# Designing a minibinder for a RelE/StbE family toxin

The target is a bacterial RelE/StbE family addiction module toxin.

Target sequence: MAWSIEFTPRAAKSFRKLDKPVQKQISKFLREVAELDDPRVRGKGLVADKSGLWRWRVGDYRVIVSILDEAVVVNVIDVGHRRNIYL

Starting binder: MKEYEKDRYSFRYDKEKGLLFASLRFRGEVYPITFKIKKDNKDEIFPEALEFLEAIKELAKKQQ

In silico complex, binder last:
Amino acid sequence: MAWSIEFTPRAAKSFRKLDKPVQKQISKFLREVAELDDPRVRGKGLVADKSGLWRWRVGDYRVIVSILDEAVVVNVIDVGHRRNIYL
Amino acid sequence: MKEYEKDRYSFRYDKEKGLLFASLRFRGEVYPITFKIKKDNKDEIFPEALEFLEAIKELAKKQQ
Repeated sequence: MAWSIEFTPRAAKSFRKLDKPVQKQISKFLREVAELDDPRVRGKGLVADKSGLWRWRVGDYRVIVSILDEAVVVNVIDVGHRRNIYL
Repeated sequence: MKEYEKDRYSFRYDKEKGLLFASLRFRGEVYPITFKIKKDNKDEIFPEALEFLEAIKELAKKQQ
């Protein structure tokens, strides 16, 4: 099963500001996640009472997503350096 | 906030065909484009696809 990856306009803006090597690193990570049966295995839940919000660690960077099971979509809400995304 | 949440960039890998399906949803329109994934661009194609969709968005803005 292959998950689609979506970016909000905010997340796309944040992603494009990252250095190119970091973009490549996160891109590889997202491609690998899209092949999983359950993307949640790569992350930690952020909020117990809100379904679909997850944080992934990619080196010193964090990727915040919502996971939409019925649509088979990983929706990237934000990306950034760990010091700029407090969790 | 509504406009941010409705506009989006979408990407789907098709490993069997070696394709990346990308699309931009902007101002109620969808702009699909497909990229071929090669061994030497496997991790670069996603950032490049996003840049291309941004270029399409800028052109769409100017055609108003």

Every structure and outcome here comes from computational prediction, with nothing measured in a lab.

## Leu50 to Tyr, Glu54 to Trp

Q: What do two aromatic rings on the binder's helix do?

A: The calculation disfavors them, so the starting binder remains the parent sequence. Tyr50 keeps leucine's contacts with target Ala12, Phe15 and Arg16 and hydrogen bonds to the Ala12 backbone. Trp54 extends from target Arg16 to Ala12 and Lys13. Packing elsewhere rearranges, and binder Pro47 leaves target Phe15, so the bulk may disturb the wider fit.

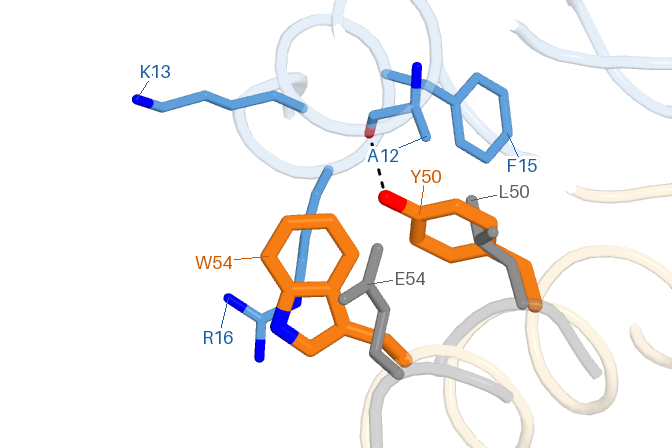
Leu50 to Tyr and Glu54 to Trp, with old side chains gray, new ones orange, and target Ala12, Lys13, Phe15 and Arg16 blue. Dashes in these pictures mark polar contacts in a single prediction; the text goes by what most predictions agree on, which may be fewer bonds.

## Arg8 to Tyr, Tyr9 to Asn, Ser10 to Thr, Glu51 to Arg

Q: How does the binder respond to three changes in its first strand and one in its helix?

A: It is expected to bind much more weakly, and cannot be placed reliably. In the parent sequence, which stays, Tyr9 pairs its backbone with target Phe7 and touches Ala12, while binder Ser10 hydrogen bonds to target Glu6. Disturbing this strand is a plausible cause.

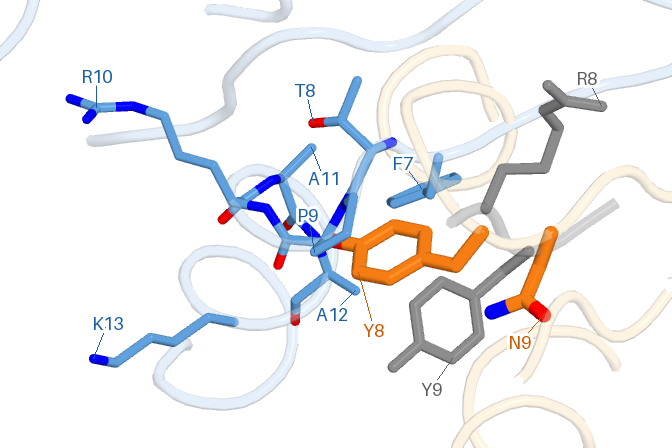
Tyr9 to Asn and Arg8 to Tyr, overlaid on the earlier pose beside target Phe7 through Lys13.

## Arg8 to Asn, Lys15 to Glu

Q: What happens when a strand and a loop each give up a positive charge?

A: The variant is strongly disfavored and is dropped, with no dependable binding geometry. Binder Arg8 only grazes target Glu6 and Phe7, as binder Lys15 does target Glu35, so the contacts do not explain so large an effect.

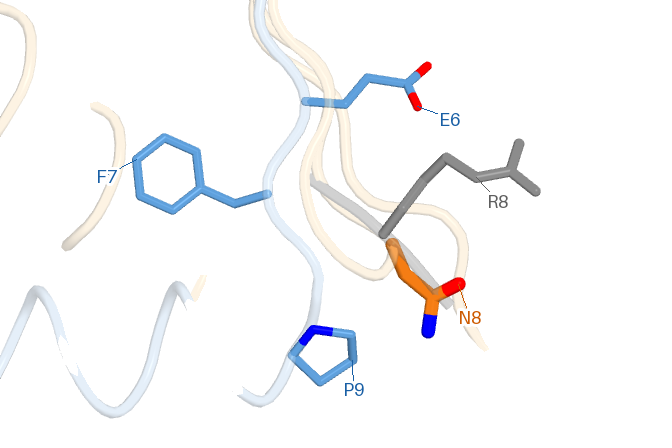
Arg8 to Asn, overlaid on the earlier pose near target Glu6, Phe7 and Pro9.

## Tyr4 to Met, Ser10 to Thr, Lys42 to Asp, Phe46 to Ser

Q: How does a variant with a small polar residue at helix position 46 fare?

A: Much weaker binding is predicted, without a reliable placement, and the parent sequence stands. Binder Phe46 rests against target Phe7, Phe15 and Ser27. Serine probably cannot fill that largely nonpolar site, although the other three changes may contribute.

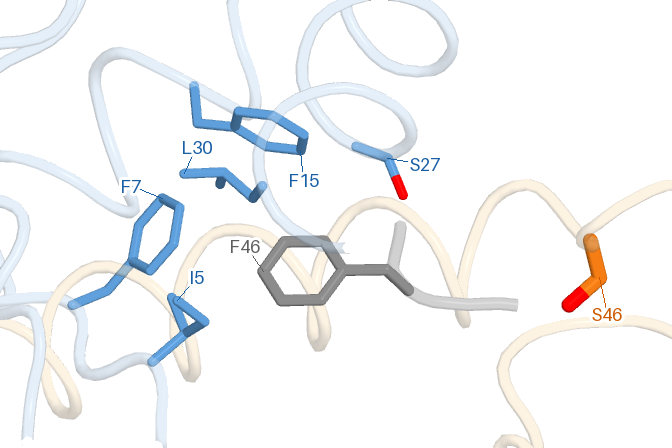
Phe46 to Ser, overlaid on the earlier pose among target Ile5, Phe7, Phe15, Ser27 and Leu30.

## Tyr13 to Trp, Leu50 to Met

Q: What comes of a larger ring on the strand and a flexible side chain on the helix?

A: The calculation favors the pair, and both enter the parent sequence. Binder Tyr13 touches only target Arg31, whereas Trp13 also reaches Ile5, Leu30 and Ala34. Binder Met50 retains leucine's partners and adds target Phe7. Fuller coverage of nonpolar surface likely helps, though neither change is tested alone.

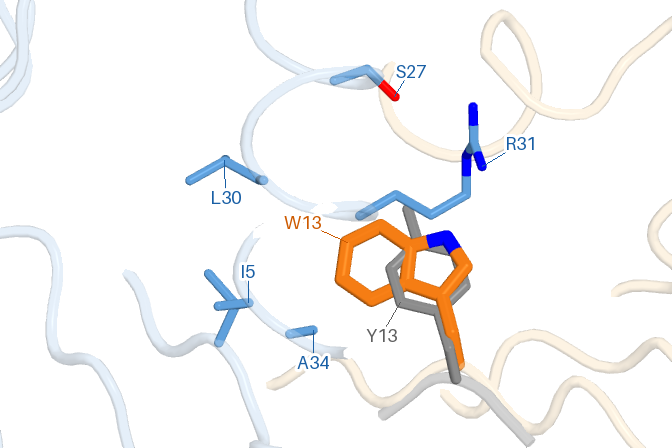
Tyr13 to Trp with target Ile5, Ser27, Leu30, Arg31 and Ala34.

## Lys15 to Glu, Glu44 to Ser

Q: What if a loop charge is reversed and a helix charge removed?

A: Predicted binding is about the same, and neither change is kept. Binder Glu15 gains a salt bridge with target Arg31 but sits near the negative Glu35. Binder Ser44 gives up a salt bridge with target Lys24. These effects may cancel, or each may be small.

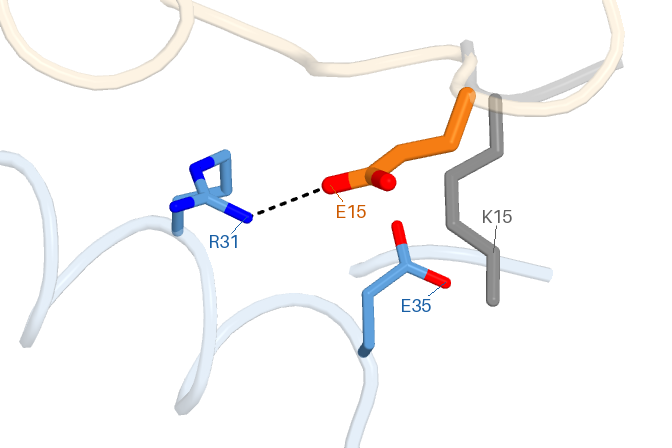
Lys15 to Glu near target Arg31 and Glu35.

## Tyr9 to Phe, Glu16 to Lys, Glu51 to Asp, Glu54 to Ala

Q: How do three trimmed side chains and a reversed loop charge affect the binder?

A: This variant is expected to be a stronger binder and becomes the parent sequence. On its helix, Asp51 forms salt bridges with target Arg16 and Lys20, where glutamate bridges only to Arg16. Binder Phe9 preserves tyrosine's contacts, Ala54 still touches target Arg16, and binder Lys16 has no lasting partner. The added charge pairing may explain the gain, but it is not isolated.

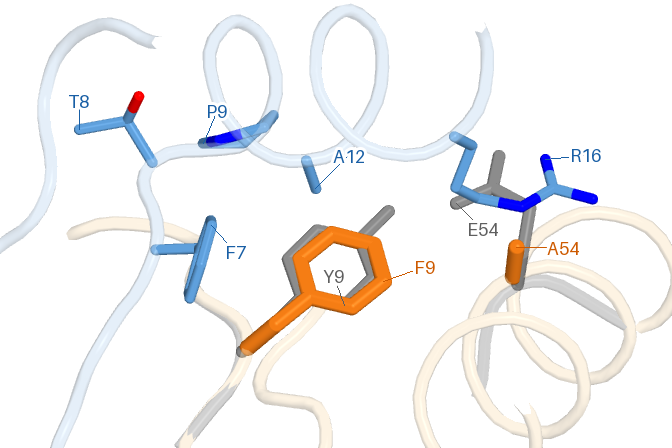
Tyr9 to Phe and Glu54 to Ala with target Phe7, Pro9, Ala12 and Arg16.

## Arg8 to Phe, Phe11 to Trp, Arg12 to Thr, Lys57 to Phe

Q: What does a more aromatic, less positive strand and helix bring?

A: The calculation strongly disfavors it, leaving the parent sequence in place. Target Glu6 loses its salt bridge with binder Arg8 and its hydrogen bond with binder Ser10. New contacts, from Thr12 to target Ser4 and from Phe57 to target Pro9, apparently do not compensate. Binder Trp11 keeps its backbone pairing but no longer touches target Phe7.

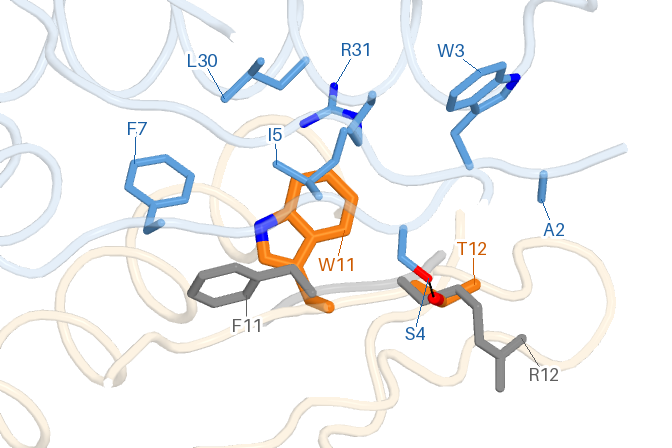
Phe11 to Trp and Arg12 to Thr near target Ser4, Ile5, Phe7, Leu30 and Arg31.

## Ser10 to Tyr, Phe46 to Tyr

Q: What is the effect of a new tyrosine in both strand and helix?

A: A much weaker binder is expected, so both are discarded. Tyr46 leaves target Phe7 and Phe15 and lies toward Arg31, while binder Trp13 loses target Ile5, Leu30 and Ala34. Binder Tyr10 moves its hydrogen bond from target Glu6 to Ser4. One reading is that a hydroxyl at position 46 suits the nonpolar patch poorly.

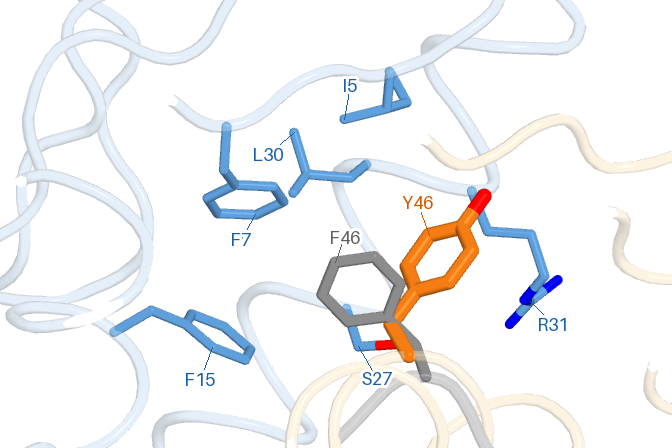
Phe46 to Tyr among target Ile5, Phe7, Phe15, Ser27, Leu30 and Arg31.

## Glu3 to Lys, Phe9 to Ile, Lys42 to Glu, Met50 to Phe

Q: How do two loop charge reversals combine with two nonpolar swaps?

A: They are disfavored by the calculation and are not kept. Binder Ile9 loses the ring's contacts with target Pro9 and Ala12, while binder Phe50 keeps methionine's partners. Glu42 gains a salt bridge to target Arg31, but binder Asp43 loses its own, along with its hydrogen bond to target Ser27. The new charge pair seems merely to replace an existing one.

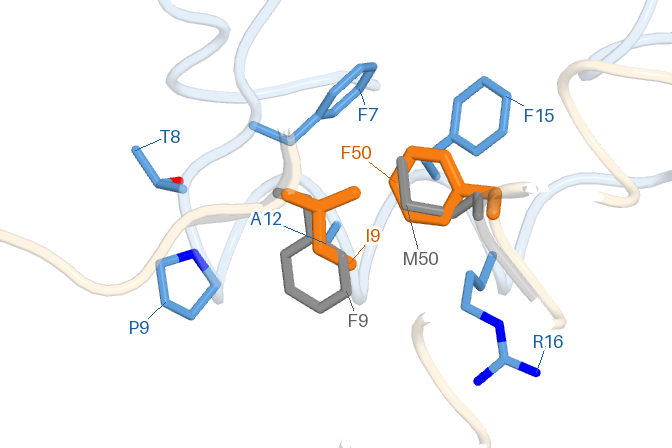
Met50 to Phe and Phe9 to Ile with target Phe7, Pro9, Ala12, Phe15 and Arg16.

## Lys15 to Glu, Ala60 to Val

Q: What does reversing loop position 15 do alongside a valine late in the helix?

A: The prediction is essentially unchanged, and so the parent sequence stays. Binder position 15 trades a salt bridge with target Glu35 for one with Arg31, suggesting that either charge can find a partner. Neither alanine nor valine at position 60 holds a target contact.

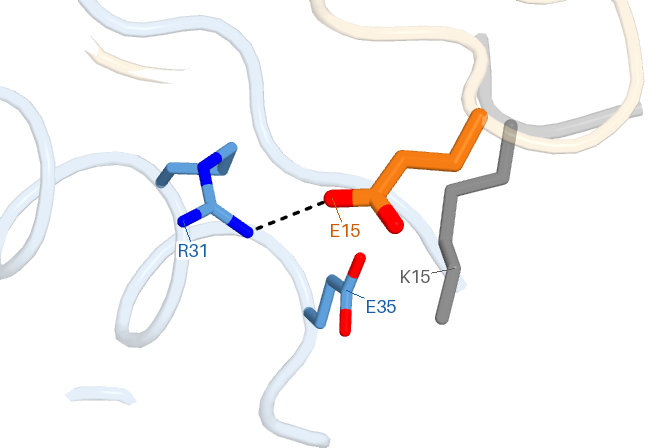
Lys15 to Glu beside target Arg31 and Glu35.

## Arg8 to Ile, Phe9 to Trp, Phe11 to Tyr, Trp13 to Tyr

Q: What follows from replacing four side chains along the binder's first strand?

A: Expected binding is far weaker, no trustworthy complex emerges, and the variant is set aside. The changes remove the charge that pairs with target Glu6 and alter the rings covering target Pro9, Phe7 and Leu30. Any of them could be responsible.

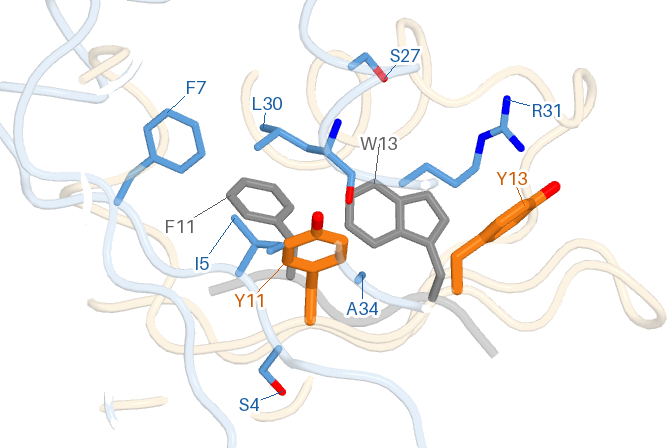
Trp13 to Tyr and Phe11 to Tyr, overlaid on the earlier pose near target Ile5, Phe7, Leu30, Arg31 and Ala34.

## Pro47 to Phe, Ala54 to Lys

Q: What happens when two small helix residues grow?

A: The pair is heavily disfavored and is not adopted. Binder Pro47 touches only target Gln23, whereas Phe47 also meets Phe15, Lys20, Lys24 and Ser27. Binder Lys54 loses contact with target Arg16, perhaps through repulsion. Farther away, binder Ser10 loses its hydrogen bond to target Glu6 and binder Trp13 leaves target Leu30, so local gains may come at the strand's expense.

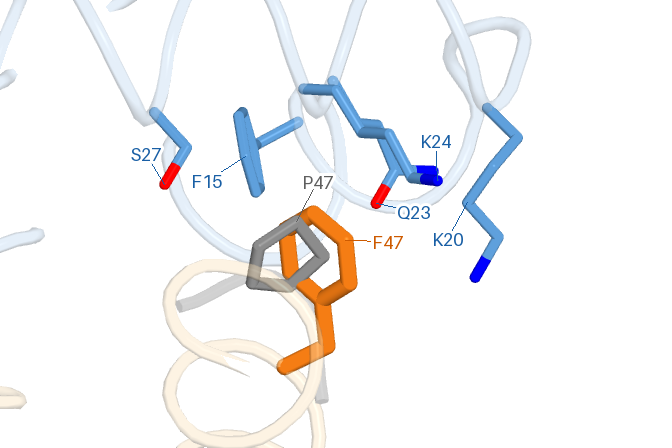
Pro47 to Phe with target Phe15, Lys20, Gln23, Lys24 and Ser27.

## Lys15 to Glu, Thr34 to Val, Ile45 to Val, Lys62 to Ala

Q: How does binder Glu15 fare with three changes at positions lacking steady target contacts?

A: The calculation strongly disfavors this variant, and the parent sequence is retained. The binder shifts on the target, and position 15 loses its salt bridge with target Glu35. Since Glu15 is tolerated in two earlier variants, the changes in the third strand and helix may affect the binder's own fold, but the contacts leave the cause open.

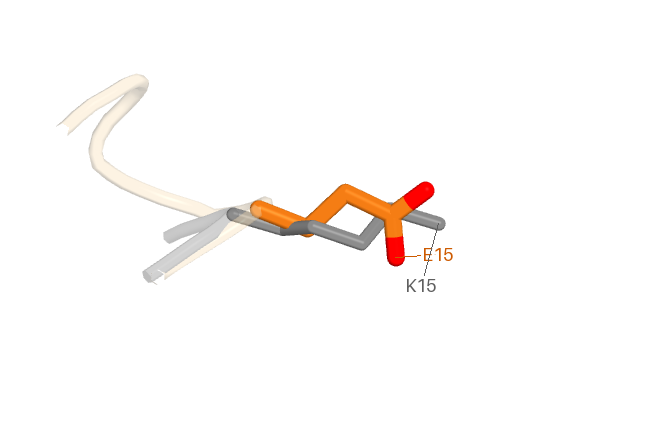
Lys15 to Glu, with the old binder overlaid on the new pose and no target residue near enough to draw.

## Asp7 to Glu, Phe9 to Tyr, Trp13 to Phe, Asp43 to Leu

Q: What results from changing two strand rings and two loop aspartates?

A: This is expected to be a far weaker binder, with no reliable placement, and it is dropped. Leu43 cannot reproduce aspartate's salt bridge with target Arg31, and binder Phe13 offers less surface than tryptophan. Both are likelier causes than binder Tyr9, which earlier parent sequences accommodate.

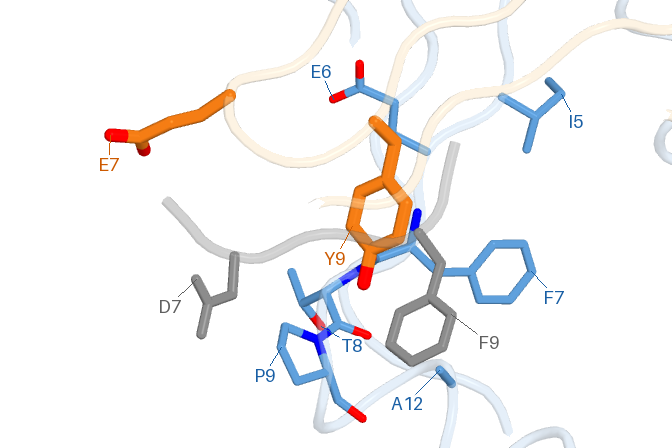
Phe9 to Tyr and Asp7 to Glu, overlaid on the earlier pose beside target Ile5 through Pro9 and Ala12.

## Phe9 to Tyr, Lys42 to Ala, Glu44 to Asp, Phe46 to Leu

Q: What do smaller residues around the start of the helix do, together with Tyr9 in the strand?

A: The calculation finds little difference, and the changes are not kept. Binder Leu46 still meets target Phe7 and Phe15, though not Ser27 or Leu30. Binder Asp44 preserves the salt bridge with target Lys24, and Ala42 removes a positive charge near target Arg31. Binder Tyr9 keeps its backbone pairing but loses target Pro9. The essential contacts appear to survive.

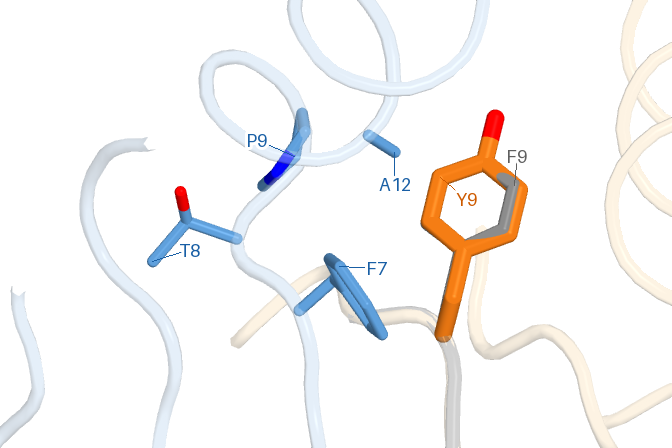
Phe9 to Tyr with target Phe7, Thr8, Pro9 and Ala12.

## The final design and what the target wants

The best design carries Tyr9 to Phe, Tyr13 to Trp, Glu16 to Lys, Leu50 to Met, Glu51 to Asp and Glu54 to Ala. It is expected to be a much stronger binder than the start, and its interface is predicted with confidence.

Final binder: MKEYEKDRFSFRWDKKKGLLFASLRFRGEVYPITFKIKKDNKDEIFPEAMDFLAAIKELAKKQQ

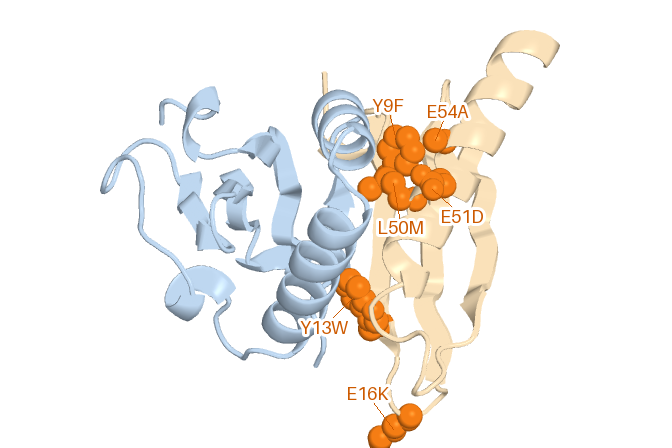
The final complex, with the target pale blue, the binder pale orange, and side chains that differ from the start as orange spheres.

The predictions favor a binder strand whose backbone pairs with target Phe7 and Ile5 through positions 9 and 11. Phenylalanine suits both positions, and tyrosine is tolerated at 9. Binder Arg8 and Ser10 supply polar partners for target Glu6, while the broad ring of binder Trp13 covers target Ile5, Leu30, Arg31 and Ala34.

On the helix, they favor nonpolar side chains against target Phe7 and Phe15: phenylalanine or leucine at 46, and methionine at 50. Around that patch, the binder's acidic Asp43, Glu44 and Asp51 pair with target Arg31, Lys24, Arg16 and Lys20. Binder position 15 can accept either charge.

The calculation disfavors variants that replace binder Arg8 or Asp43, shrink Trp13, put a hydroxyl at 46, or add bulky rings at 47, 50 or 54. Because every variant combines changes, these are inferred preferences rather than isolated effects.